Mutating a minibinder against a putative quinol monooxygenase

A lysine stood out on one helix of the target, a bacterial putative quinol monooxygenase, offering a positive charge beside a phenylalanine and a valine. An 83-residue minibinder was mutated against this surface. All structures and effects described here were computed, and none was confirmed by experiment.

Target sequence: MAELEIDPARLESYKAAVKEEMETSVRVEPGVLAIYAVAEKHNPSKLRFFEMYADEAAYTAHIESAHFKKYVTTTQIMITSRRLIDTVPVQLSAKRK

Starting binder: SNNGKILSQKEMRAFKALVKEMLDKKYTSDQVIKKVEEFFKKTGATKLLERFRKRVKKAEKKEGKKLSAENIIADGILVALNL

The two are predicted to dock like this:
């Protein structure tokens, strides 16, 4: 899980960049099972990410991918705070289709 | 896990400034490697330096050629974030 704060002046540009990266990842990486991003309702510059990978190799392939590296380089000036939280799954449920 | 030094908030801000400089002035791949290595050496982050070198070497071997400057910068950012 990741918690990010975005420079408010760059929020729309950041959302466009992360949307493109997340859509590409799900489309072209079979090991990326889900990537979700939500913003706080009353603090829209604060985002939380939940990411689900098939295994450790799938995660490694994701962070080594060209589309992820492009996102990283493009957005580094837009992100004002980042907190990465190691998590283990308790329950993962989603409706198919 | 690694018990090596990671970057403080102040050092991270300095690293972000270095990244901006390298992108703005269009540093070559070799210049990027040199500057990122110097940064990790100067801050005493020797484990991050080792991880950066490994990431670049692994990627160049996989590609069969030198990486672009932007690709190497991304590796530097990921290592600086302890990823």
């Amino acid at each position: 899980m990741a918690e990010l704060e975005i420079d408010p002046a760059r929020l729309e540009s950041y959302k466009a960049a992360v949307k493109e990266e997340m859509e590409t990842s799900v489309r072209v990486e079979p090991g990326v099972l889900a990537i979700y991003a939500v913003a706080e309702k009353h603090n829209p510059s604060k985002l939380r990410f939940f990411e689900m990978y098939a295994d450790e190799a799938a995660y490694t392939a994701h962070i080594e991918s060209a589309h992820f590296k492009k996102y990283v380089t493009t957005t580094q000036i837009m992100i004002t705070s980042r907190r990465l939280i190691d998590t283990v799954p308790v329950q993962l449920s989603a409706k198919r289709k | 896990s690694n018990n090596g030094k990671i970057l403080s908030q102040k050092e991270m801000r300095a690293f972000k400034a270095l990244v901006k400089e390298m992108l703005d002035k269009k540093y070559t791949s070799d210049q990027v490697i040199k500057k990122v290595e110097e940064f990790f050496k100067k801050t005493g982050a020797t484990k991050l330096l080792e991880r950066f070198r490994k990431r670049v070497k692994k990627a160049e071997k996989k590609e069969g050629k030198k990486l672009s400057a932007e690709n190497i910068i991304a590796d530097g950012i990921l290592v600086a974030l302890n990823l």

In the starting model, the binder's fourth helix lay along the target's Lys69, Val72 and Thr73, with further contacts from its first and third helices. Each round mutated the best binder so far, called the template, and was judged against it.

1. The first round combined Lys58His and Ile73His. Lys58, on the third helix, had formed a salt bridge with target Glu64, while binder Ile73, on the fourth, had grazed target Thr73. Bearing these mutations, the binder was predicted to bind less strongly, and the template was kept. The variant could not be placed reliably on the target. Histidine is shorter than lysine and mostly uncharged, so a lost bridge was one possible cause.

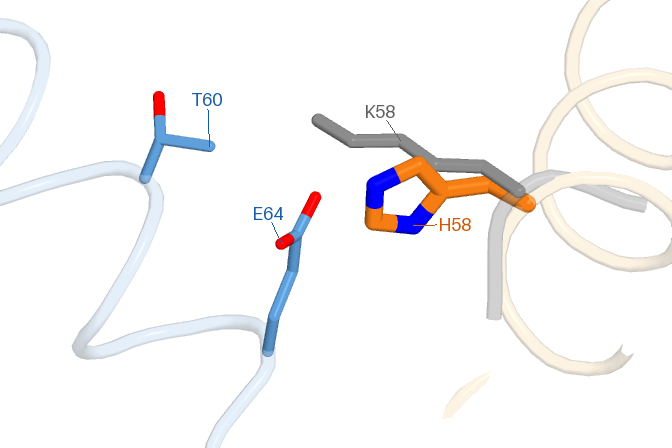
Lys58His laid onto the template's pose near target Thr60 and Glu64, with the old side chain gray, the new one orange and target residues blue. In every panel, a dashed line is a polar contact in that particular model; the text goes by what most predictions agree on, which may be fewer bonds.

2. Glu70Arg reversed a charge on the fourth helix, where the binder's backbone had hydrogen-bonded to target Thr73. Taken on its own, it appeared to disfavor predicted binding and was dropped. No dependable pose emerged. Arginine has the same backbone groups as glutamate, so that bond alone did not explain the result.

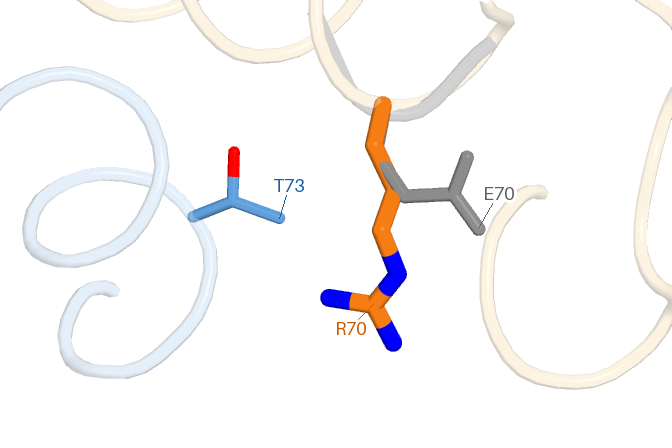
Glu70Arg laid onto the template's pose beside target Thr73.

3. Lys58Arg and Asp75Gln altered the binder's salt bridges to target Glu64 and Lys69, respectively. With both in place, the binder plausibly bound worse, by prediction, and the template stayed. Its position on the target was uncertain. Arginine kept a positive charge whereas glutamine removed a negative one, making Asp75Gln the likelier suspect, though neither was tested alone.

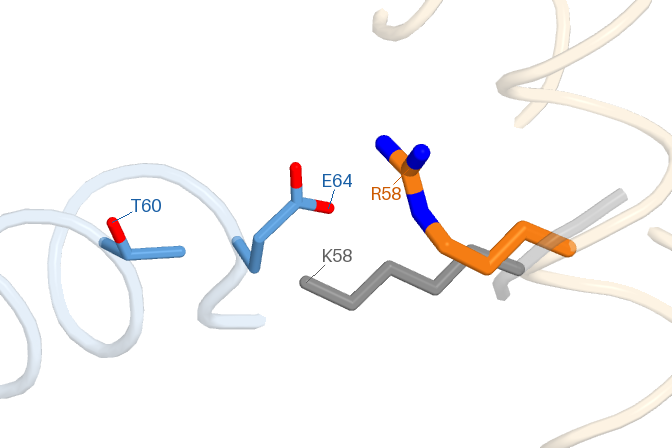
Lys58Arg with target Thr60 and Glu64.

4. Arg55Tyr and Ala74Asn came next. Arg55, on the third helix, had brushed target Ile63, and Ala74, on the fourth, had rested against target Lys69. Where these mutations were made, predicted affinity slipped, and both were discarded. The model gave no trustworthy arrangement. A larger, polar asparagine may have fitted poorly in the alanine's space, but the tyrosine could also have contributed.

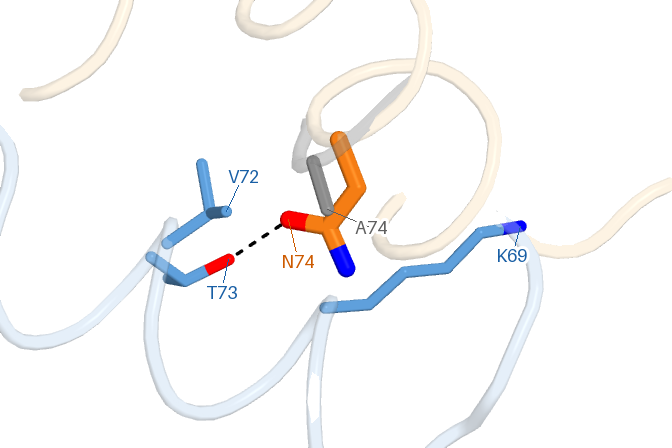
Ala74Asn with target Lys69, Val72 and Thr73.

5. Leu23Tyr replaced a first-helix leucine that had leaned on target Thr73, and Asn71Gly removed a fourth-helix side chain that had hydrogen-bonded to target Lys69. With this pair, computed binding was weaker than for the template, which was retained. The pose was unresolved. Tyrosine might have crowded the threonine, or glycine might have loosened the helix.

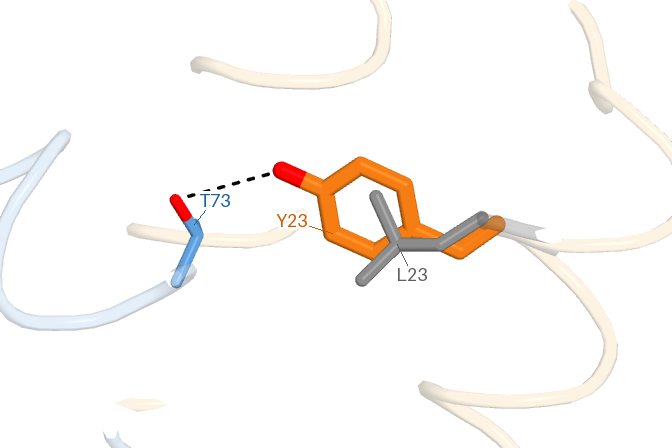
Leu23Tyr beside target Thr73.

6. Asp75His changed the binder's salt-bridge partner for target Lys69, alongside Val79Ala at a fourth-helix position without steady target contact. For this pair, the predicted verdict was neutral, and the template stood. His75 hydrogen-bonded to Lys69, while Ala79 stayed clear. Binder Arg55 took over the bridge to target Glu64 from Lys58, binder Lys16 gained a backbone hydrogen bond to target Gln76, and binder Glu70 lost its own to target Thr73. These exchanges may have roughly balanced.

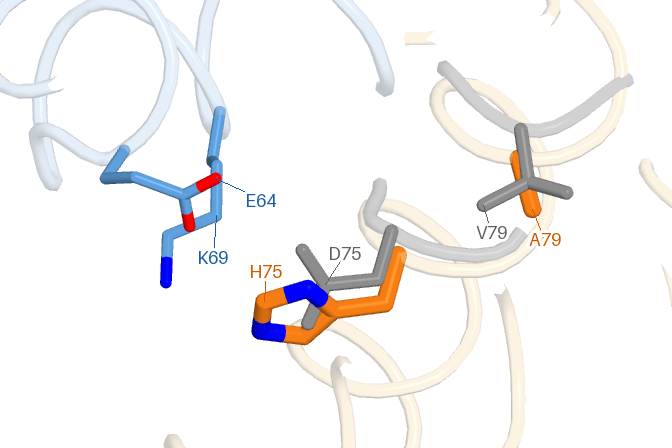
Asp75His and Val79Ala, with target Glu64 and Lys69.

7. Asn71Thr shortened the binder side chain that had hydrogen-bonded to target Lys69. Bearing it, the binder was predicted to bind more strongly and became the template. Thr71 only skimmed the lysine, so the asparagine's bond was evidently dispensable. The contacts at this position did not explain the gain.

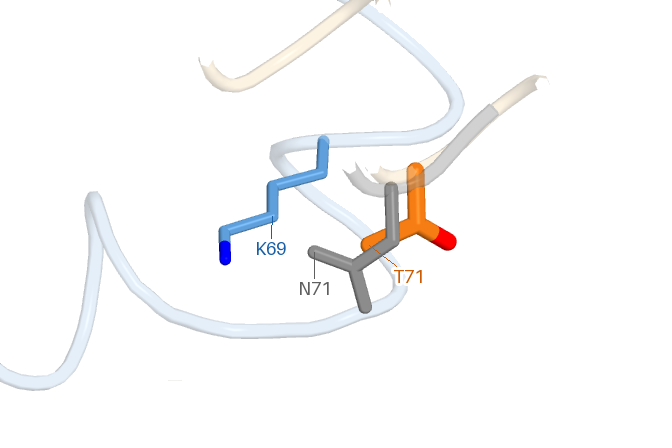
Asn71Thr beside target Lys69.

8. Leu81Pro changed the end of the fourth helix, where leucine had packed against Arg82 on a target strand. By itself, the mutation appeared to disfavor modelled binding and was rejected. No convincing complex was obtained. Proline lacks both leucine's reach and a backbone amide hydrogen, so it may have sacrificed packing and distorted the helix.

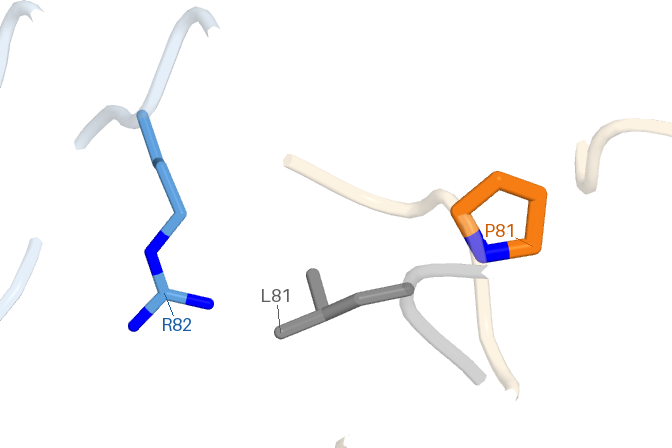
Leu81Pro beside target Arg82.

9. Glu70Asp and Ala74Gly each trimmed a binder side chain. In the current template, Glu70 had packed against target Thr73 and Ala74 against target Lys69 and Val72, and both had made backbone hydrogen bonds to Thr73. The prediction was that this binder plausibly bound worse, so it was set aside. The backbone bonds survived, but the packing at both positions vanished, suggesting that close side-chain fit mattered too.

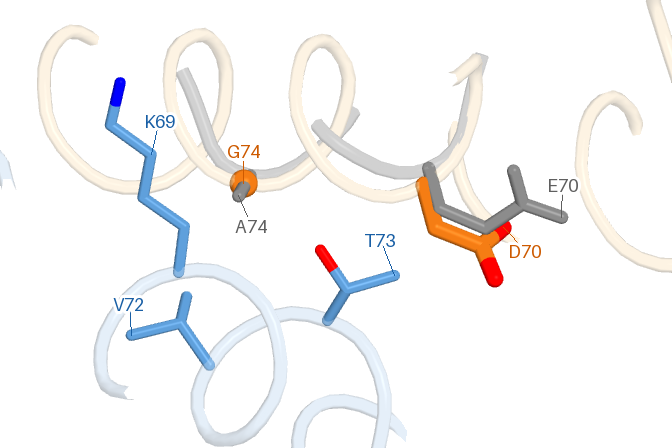
Ala74Gly and Glu70Asp with target Lys69, Val72 and Thr73.

10. Val79Ala returned, now with Asn82Gln in the binder's terminal loop. Neither original residue had touched the target consistently. With these mutations, predicted affinity climbed, and both entered the template. The new residues made no steady contact either, leaving the gain unexplained by direct interactions and not attributable to either alone.

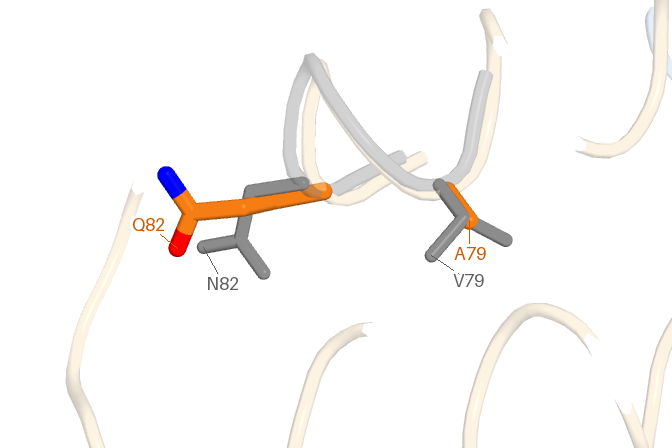
Val79Ala and Asn82Gln, with no target residue close enough to be drawn.

11. Lys16Asn and Val19Ile changed the first helix. Lys16 had lain against target Gln76 and hydrogen-bonded to the backbone of target Ile79, while Val19 had no steady contact in this template. With both in place, computed binding was stronger, and the pair was carried forward. Asn16 hydrogen-bonded to Gln76, Ile19 lightly touched target Gln76 and Ile77, and binder Leu78 gained packing against target Lys69. Pairing two amides and adding a little nonpolar bulk may together have improved the fit.

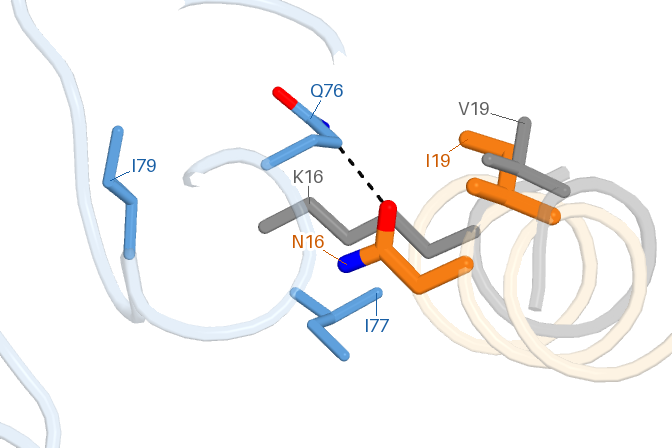
Lys16Asn and Val19Ile with target Gln76, Ile77 and Ile79.

12. Asp75Ser replaced the binder carboxylate that had bridged to target Lys69. Here the predicted verdict was strongly unfavorable, and the template was kept. Ser75 made no steady contact. Binder Lys58 also lost target Glu64, and binder Ala74 lost target Val72, although binder Ile19 and Lys20 gained packing around target Ile77. Serine was probably too short to engage Lys69, which the uncharged histidine of round 6 had still reached.

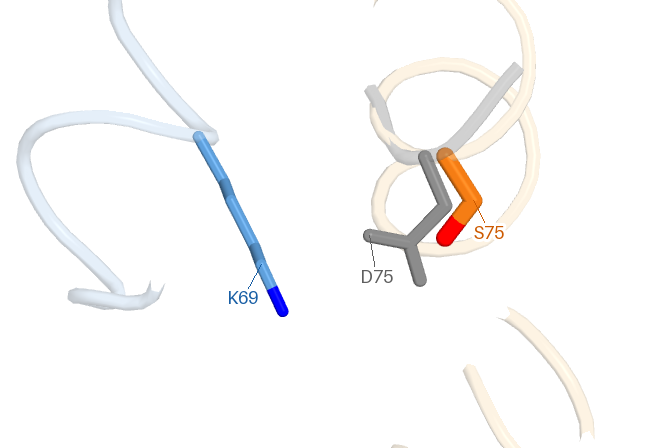
Asp75Ser beside target Lys69.

13. Glu70Gly and Ala74Leu revisited the binder positions whose backbones had bonded to target Thr73, with Ala74 also nestled against target Lys69 and Val72. Bearing them, the binder was expected to bind much less strongly, and neither was adopted. No credible pose was found. Leucine may have overfilled a tight space, and glycine may have destabilized the helix.

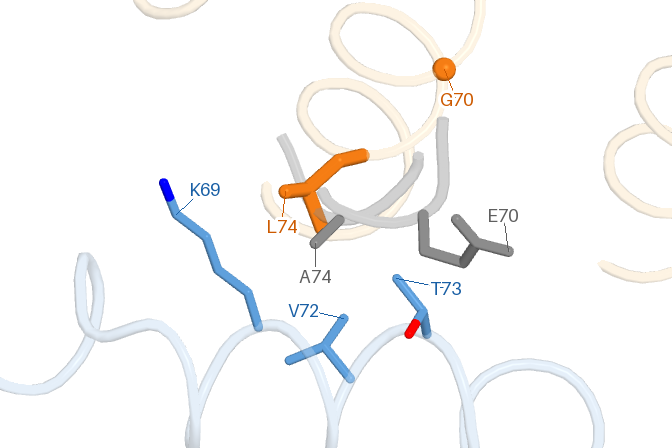
Ala74Leu and Glu70Gly with target Lys69, Val72 and Thr73.

14. Arg55Gln and Ala59Leu altered the third helix, where Arg55 had lightly contacted target Ile63 and Glu64, and Ala59 had grazed target Lys69. Taken together, they appeared to disfavor predicted binding heavily and were dropped. Gln55 still brushed Glu64, but Leu59 made no steady contact. Binder Lys58 lost its packing against Glu64, as did binder Ala74 against target Val72. Less positive charge near the glutamate, or extra bulk at position 59, may have shifted the helices.

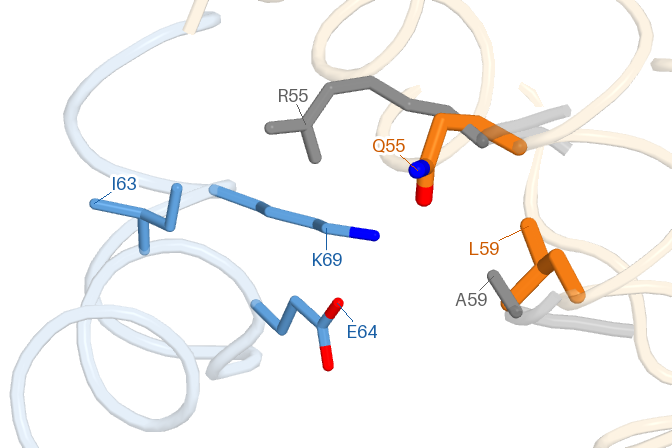
Arg55Gln and Ala59Leu with target Ile63, Glu64 and Lys69.

15. Ile73Val and Leu81Asp changed binder residues that had packed against target Thr73 and Arg82, respectively. In the prediction, this variant plausibly bound far worse, and the template remained. Val73 kept its contact and Asp81 formed a salt bridge with Arg82, but binder Leu78 lost its packing against target Lys69. The new bridge may not have repaid the loss of nonpolar contact, though the valine's share was unknown.

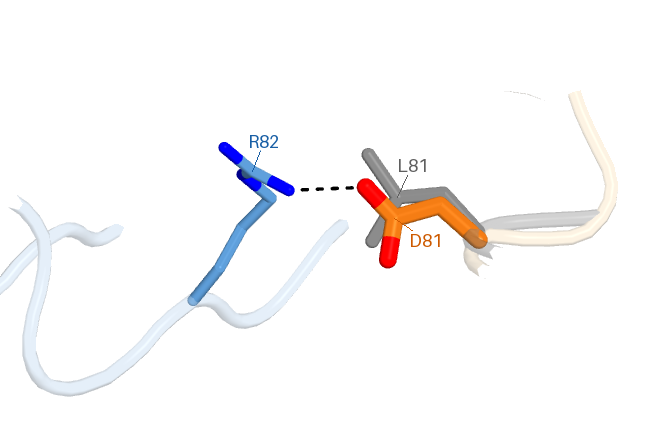
Leu81Asp beside target Arg82.

16. Leu78Ser replaced a fourth-helix leucine that had covered target Lys69 and Val72. Where it was made, predicted affinity fell steeply, and the template was retained. Ser78 only grazed target Phe68. Binder Ala74 lost target Val72, and binder Leu83 moved from target Leu84 to Phe68, while binder Ile19 gained packing against target Ile77. A small polar side chain probably left this hydrophobic patch unfilled.

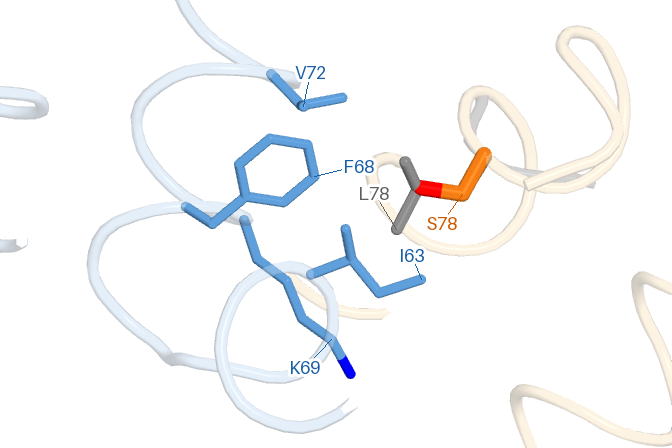
Leu78Ser with target Ile63, Phe68, Lys69 and Val72.

The best design was the template from round 11, carrying Lys16Asn, Val19Ile, Asn71Thr, Val79Ala and Asn82Gln. It was predicted to bind far better than the starting binder, with a confidently modelled interface.

Final binder: SNNGKILSQKEMRAFNALIKEMLDKKYTSDQVIKKVEEFFKKTGATKLLERFRKRVKKAEKKEGKKLSAETIIADGILAALQL

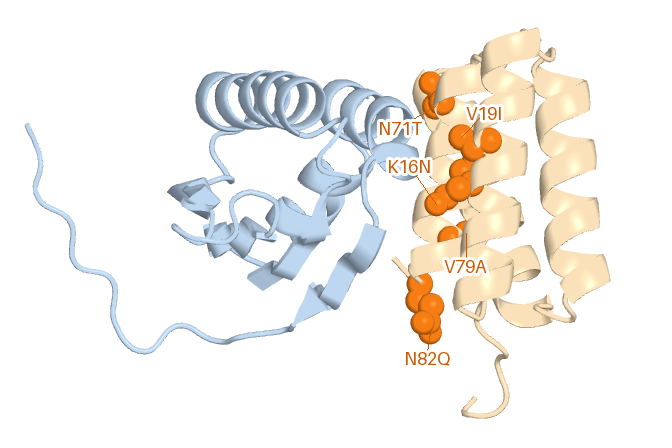
The final complex, with the target pale blue, the binder pale orange and side chains that differ from the start as orange spheres.

Overall, the predictions favored a closely fitted fourth helix. Single mutations gave the clearest support for hydrophobic Leu78 over target Lys69 and Val72, Asp75 reaching Lys69, Glu70 beside target Thr73, Leu81 against target Arg82, and threonine over asparagine at binder position 71. Paired mutations suggested keeping Ala74 small but not glycine, keeping Lys58 positive opposite target Glu64, and placing Asn16 and Ile19 near target Gln76. Nonpolar binder residues completed the modelled interface: Leu23 and Ile73 at target Thr73, Ile77 at target Val72 and Gln76, and Leu83 at target Leu84. The predictions argued against serine at binder positions 75 or 78, arginine at 70 and proline at 81, and, less certainly, against bulk at 74 or trading Leu81's packing for a salt bridge.